Mutating an antibody Fv against a Microbacterium ClpA/ClpB-like protein

A helical aspartate, ringed by side chains from both antibody chains, marks the binding site on this ClpA/ClpB-like protein from Microbacterium. Each variant's structure and change in binding are computed, not measured.

Target sequence: MESIARFRSTMTTAGRVAATEKSPVSAEHVAFALASESAAEHPVAGRVREYGDLRGWGSGDERRGLAERIGLRRRPACEPTLQREIERAAAGGDPDVRAVLRSMHRRGELVDLSEFVSASGLDLAGWLGADDD

Starting Fv: VH: DVQLQESGPSLVKPSQTLSLTCSVTGDSVENGVWSWIRKFPGNRLEYMGYVNPSGRTKYNPSLKSRISITRDTSKNQYYLDLNSVTTEDTATYYCANYELSYWGQGTLVTVSA VL: DIVLTQSPATLSVTPGNSVSLSCRASQSVVDFLHWYQQKSHESPRLLIKAATTLESGIPSRFSGSGSGTDFTLSINSVETEDFGMYFCQQSALQPKTFGGGTKLEIK

Binder residues carry HC (heavy chain) or LC (light chain), and unprefixed residues are the target's. Numbering runs sequentially along each chain. At the start, HC Tyr50, HC Lys58, HC Tyr98 and LC Gln94 surround that aspartate, Asp112. CDR-H2 lies along Arg107 to Glu109, while the LC loops reach Leu54, Glu115 and Phe116.

The predicted grip of the LC Ser91Tyr/Leu93Gln variant loosens sharply. In the starting CDR-L3, LC Ser91 hydrogen-bonds to Glu115 and LC Leu93 rests against Leu54 and Arg55. The variant cannot be placed reliably, so crowding by tyrosine and loss of nonpolar contact are only possible causes. The start remains the running best.

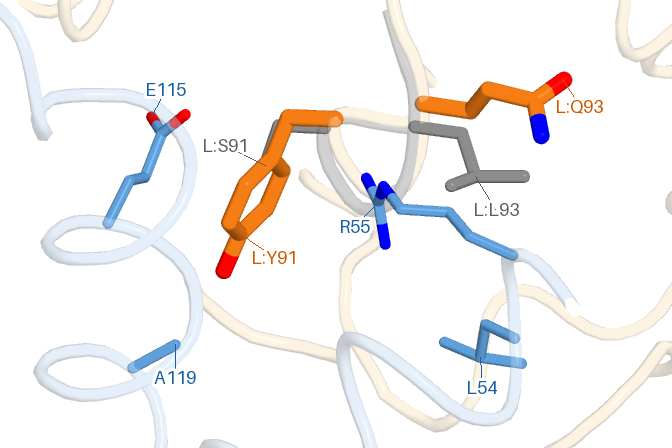
LC Ser91Tyr/Leu93Gln near Leu54, Arg55, Glu115 and Ala119, with old side chains gray, new ones orange and target residues blue. These views use one predicted model apiece and draw its polar contacts as dashes; the text counts only contacts that most of the models share.

HC Tyr50His/LC Gln94Lys probably makes no difference to predicted binding. The CDR-H2 histidine gives up the tyrosine's contacts with Val111 and Asp112. The new CDR-L3 lysine turns a hydrogen bond to Asp112 into a salt bridge, while HC Lys58 loses its own. Gains and losses may cancel, and neither mutation is kept.

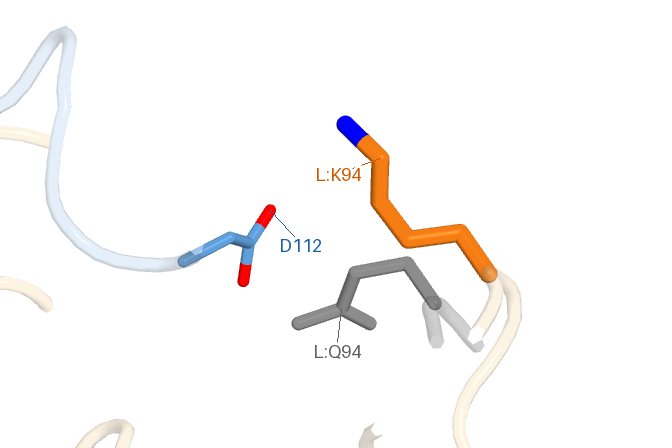
LC Gln94Lys beside Asp112.

With HC Tyr98Trp/LC Phe32His, the modelled hold on the target is essentially unchanged. In CDR-H3, tryptophan keeps the hydrogen bond to Glu115 but drops those to Val111 and Asp112. In CDR-L1, histidine trades packing against Glu115 and Ala119 for hydrogen bonds to Arg47 and the Phe116 backbone. The pair is set aside.

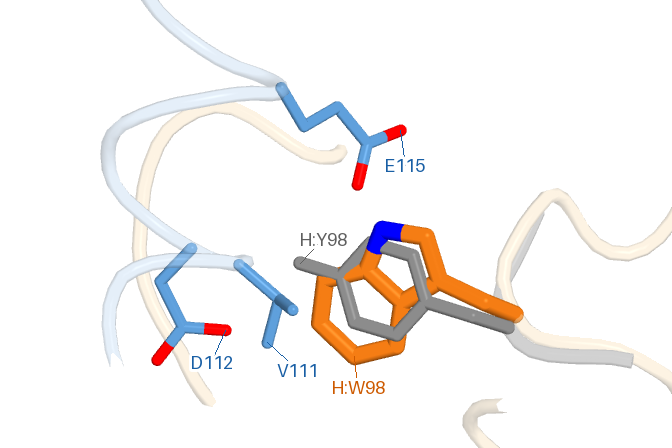
HC Tyr98Trp with Val111, Asp112 and Glu115.

The model suggests that HC Glu99Pro leaves affinity about where it was. This CDR-H3 glutamate has no stable partner on the target, and proline only grazes Glu115. Removing a negative charge near an acidic helix might help, but HC Tyr50 also loses touch with Asp112. The running best stands.

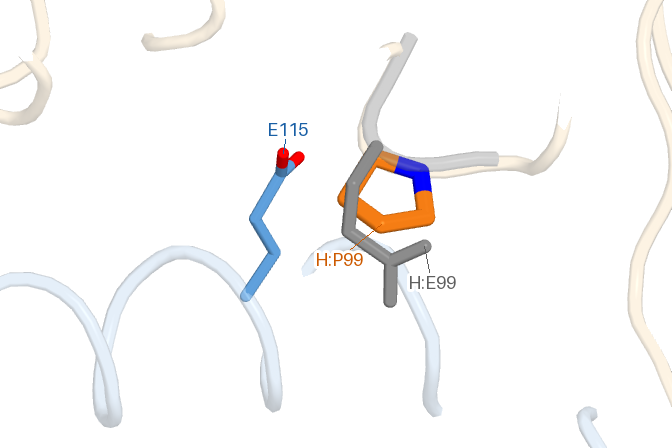
HC Glu99Pro near Glu115.

The predicted effect of HC Tyr98His/Glu99Pro on binding is positive. Histidine gives up the tyrosine's bonds to the target backbone, yet still lies against Val111 and hydrogen-bonds to Asp112 and Glu115. Proline alone is neutral, so the histidine appears to matter, by itself or with the proline. A compact polar ring may fit better between these carboxylates. This design becomes the running best.

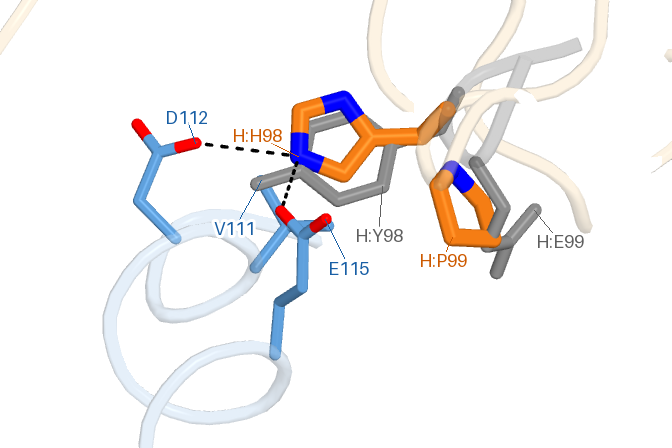
HC Tyr98His/Glu99Pro with Val111, Asp112 and Glu115.

HC Lys58His/LC Gln94Leu is predicted to disfavor complex formation strongly. Both original residues engage Asp112, the lysine by a salt bridge and the glutamine by a hydrogen bond. No dependable structure emerges for the variant, but stripping polar partners from a carboxylate is plausibly costly. The pair is dropped.

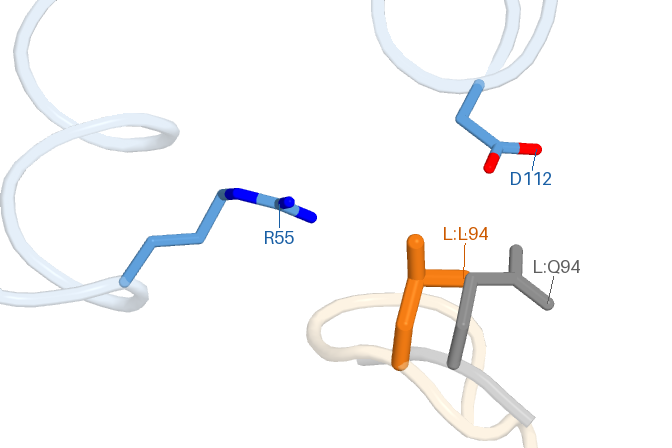
LC Gln94Leu near Arg55 and Asp112.

The computed grip of the HC Pro53Asn/LC Gln94Arg variant tightens. Asparagine sits against Arg107 and Gly108, as proline does. Arginine replaces a hydrogen bond to Asp112 with salt bridges to Asp112 and Glu28, although it approaches the like-charged Arg55 and HC Lys58 loses its bridge. The design does not separate the two mutations, and both enter the running best.

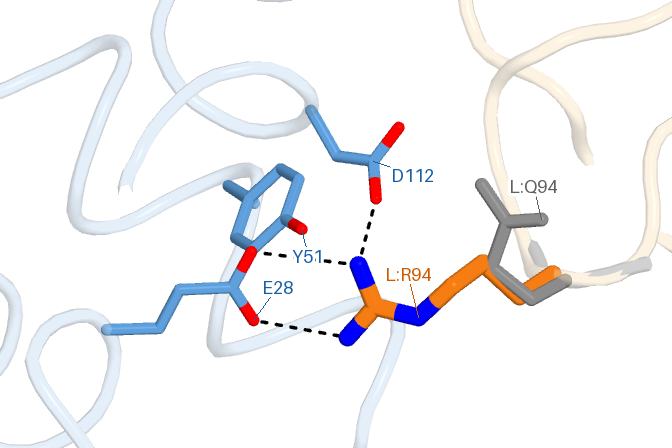
LC Gln94Arg with Glu28, Tyr51 and Asp112.

HC Asn53Leu probably has little effect on modelled binding. Leucine stays against Gly108 and lets go of Arg107, which suggests that this CDR-H2 position does not need an amide. Asparagine stays.

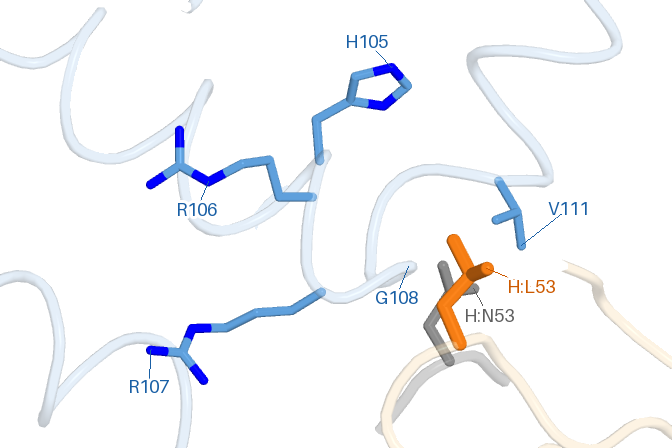
HC Asn53Leu beside Arg106, Arg107 and Gly108.

With LC Phe32Val, the binder's predicted hold tightens. Valine still meets Phe116 and Ala119 but no longer presses on Glu115. LC Ser91 regains its hydrogen bond to Glu115, and LC Val30 returns to Phe116. The smaller side chain may let its neighbors settle against the helix. It joins the running best.

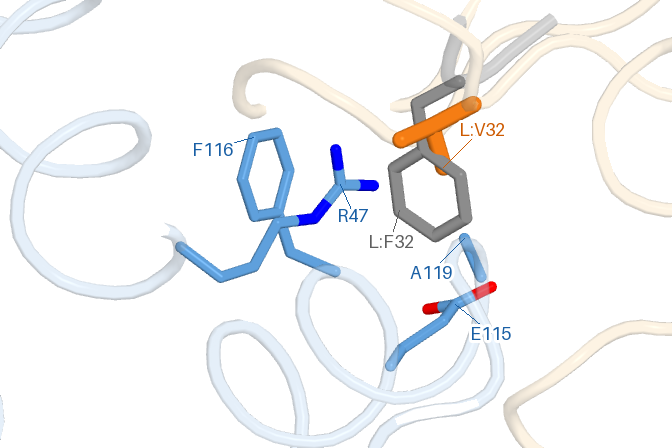
LC Phe32Val with Arg47, Glu115, Phe116 and Ala119.

The model suggests that the reversion LC Arg94Gln leaves affinity much as before. The arginine's bridges to Glu28 and Asp112 disappear, but glutamine hydrogen-bonds to Arg55 and HC Lys58 resumes its bridge to Asp112. Either chain, it seems, can supply the positive charge there. The running best keeps arginine, though it looks dispensable in this background.

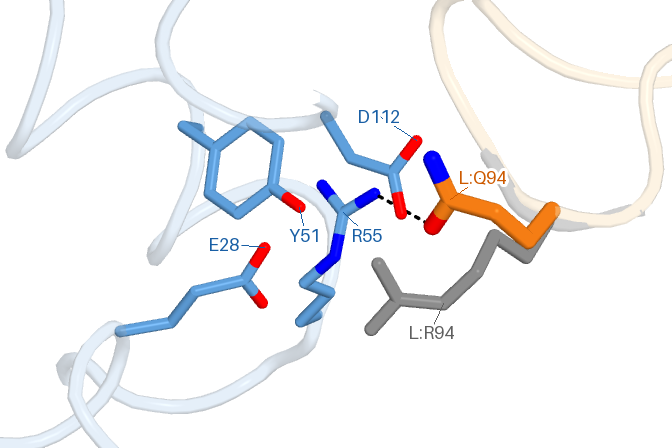
LC Arg94Gln among Glu28, Tyr51, Arg55 and Asp112.

The expected effect of LC Ser28Val on binding is neutral. This CDR-L1 serine only brushes Leu54, whereas valine packs against it. LC Val30 and LC Leu93 already contact that leucine, so further cover may add little. Serine is retained.

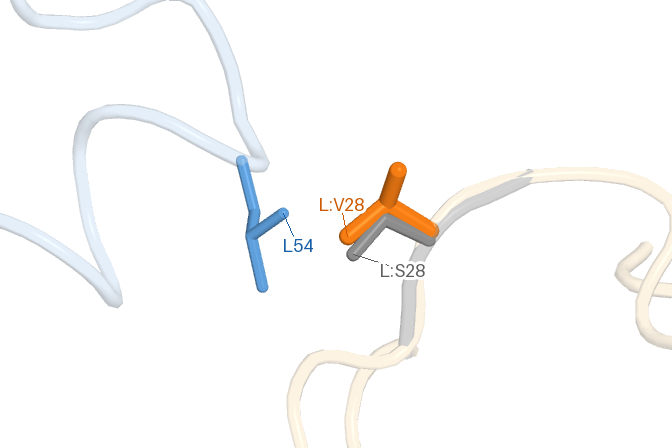
LC Ser28Val next to Leu54.

HC Arg56Trp is expected to leave complex formation largely unaffected. The CDR-H2 arginine forms salt bridges with Glu79 and Glu109, and tryptophan exchanges both for contact with Thr81. The bridges may be worth little, or the new packing may make up for them. Arginine remains in the running best.

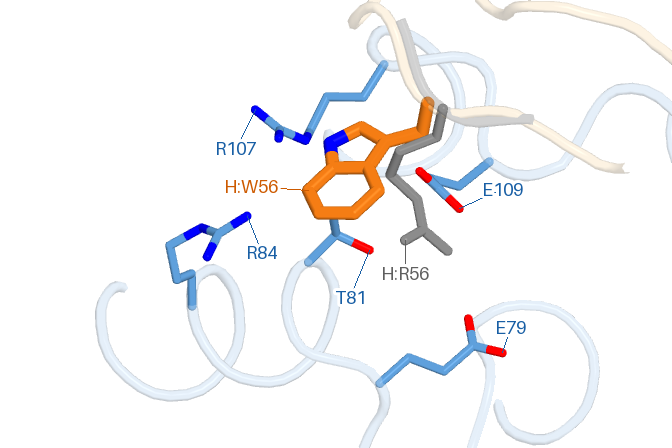
HC Arg56Trp among Glu79, Thr81, Arg84, Arg107 and Glu109.

The modelled grip of the LC Ala92Trp variant loosens by a wide margin. The alanine's backbone hydrogen bond to Arg55 survives, and the indole adds packing against Tyr51, Leu54, Arg55 and Phe116. Across the interface, however, HC Tyr50 and HC His98 lose their hydrogen bonds to Asp112. The bulk in CDR-L3 may shift the HC loops away from the aspartate. Alanine stays.

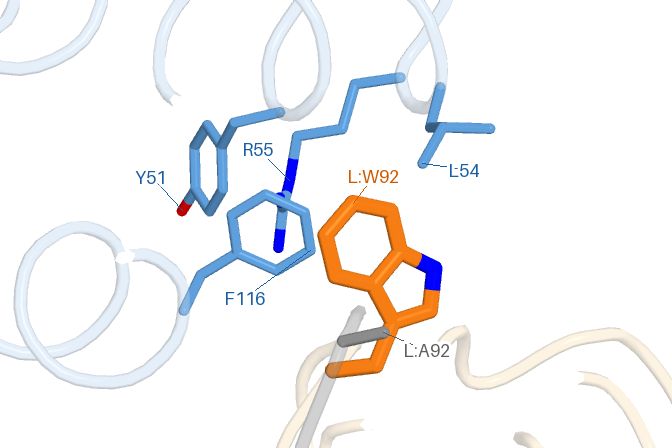
LC Ala92Trp with Tyr51, Leu54, Arg55 and Phe116.

LC Val30Phe probably makes little difference to computed binding. Phenylalanine touches Glu50, Leu54 and Phe116, just as the CDR-L1 valine does. Elsewhere, HC Asn52 gains a hydrogen bond to the Arg107 backbone and HC His98 loses its bond to Asp112. The ring finds no new partner and is not kept.

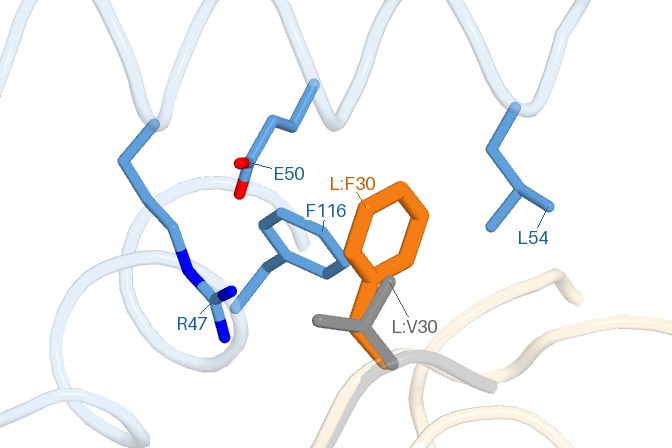
LC Val30Phe near Arg47, Glu50, Leu54 and Phe116.

With HC Arg56Asn/LC Ala92Gly, the predicted hold on the target is about the same. Asparagine replaces the arginine's two salt bridges with hydrogen bonds to Thr81 and Glu109, again suggesting that the charge is optional. Glycine keeps the bond to Arg55, which runs through the backbone and needs no side chain. Neither mutation is carried forward.

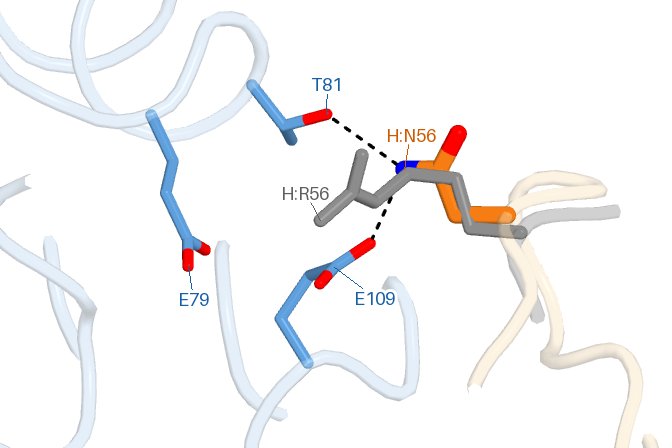
HC Arg56Asn with Glu79, Thr81 and Glu109.

The model suggests that HC Ser54Asn/Pro99Leu leaves affinity roughly where it was. In CDR-H2, asparagine still lies against Arg107 but lacks the serine's hydrogen bonds to its backbone. Leucine packs against Glu115, which proline only skims. HC His98 gains a bond to the Val111 backbone, while HC Asn52 releases Glu109 and LC Leu93 leaves Leu54. These shifts may offset one another, and the running best is unchanged.

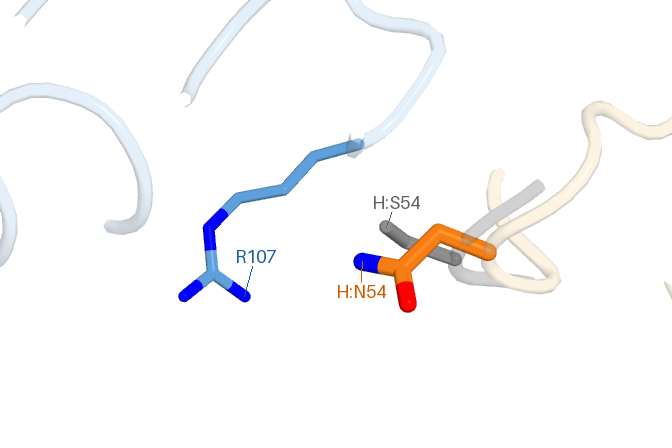
HC Ser54Asn beside Arg107.

The best design overall carries HC Pro53Asn/Tyr98His/Glu99Pro and LC Phe32Val/Gln94Arg. It is predicted to bind far better than the start, and its interface is modelled with confidence.

Final Fv: VH: DVQLQESGPSLVKPSQTLSLTCSVTGDSVENGVWSWIRKFPGNRLEYMGYVNNSGRTKYNPSLKSRISITRDTSKNQYYLDLNSVTTEDTATYYCANHPLSYWGQGTLVTVSA VL: DIVLTQSPATLSVTPGNSVSLSCRASQSVVDVLHWYQQKSHESPRLLIKAATTLESGIPSRFSGSGSGTDFTLSINSVETEDFGMYFCQQSALRPKTFGGGTKLEIK

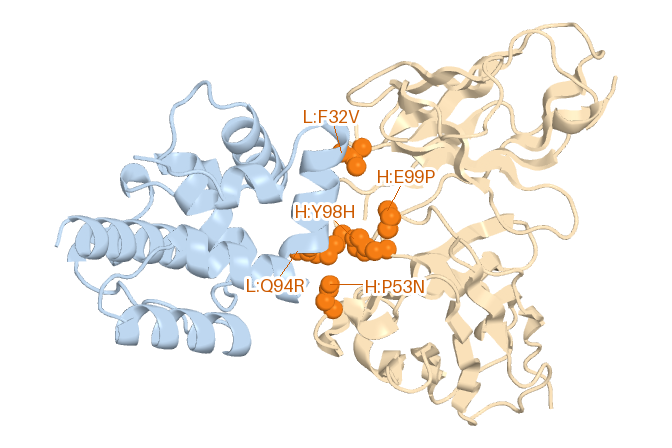
The whole final complex, with the target pale blue, the binder pale orange and the side chains that differ from the start as orange spheres.

The predictions favor a binder that surrounds Asp112 and Glu115 with hydrogen-bond donors and positive charge. HC Tyr50 and a basic residue, either HC Lys58 or LC Arg94, serve the aspartate, while LC Ser91 and LC Lys96 serve the glutamate. The compact HC His98, favored together with HC Pro99, reaches both. Around this polar center, modest nonpolar side chains suffice: HC Val33 on Val111, LC Val30 and LC Leu93 on Leu54, and LC Val32, in preference to phenylalanine, on Phe116 and Ala119. The CDR-H2 edge, at HC positions 53, 54 and 56, tolerates varied chemistry.

The predictions argue against tryptophan at LC position 92, against the LC Ser91Tyr/Leu93Gln pair, and against removing the Asp112 partners at HC position 58 and LC position 94 together. Extra packing appears to be a poor trade when it costs the aspartate several of its polar contacts.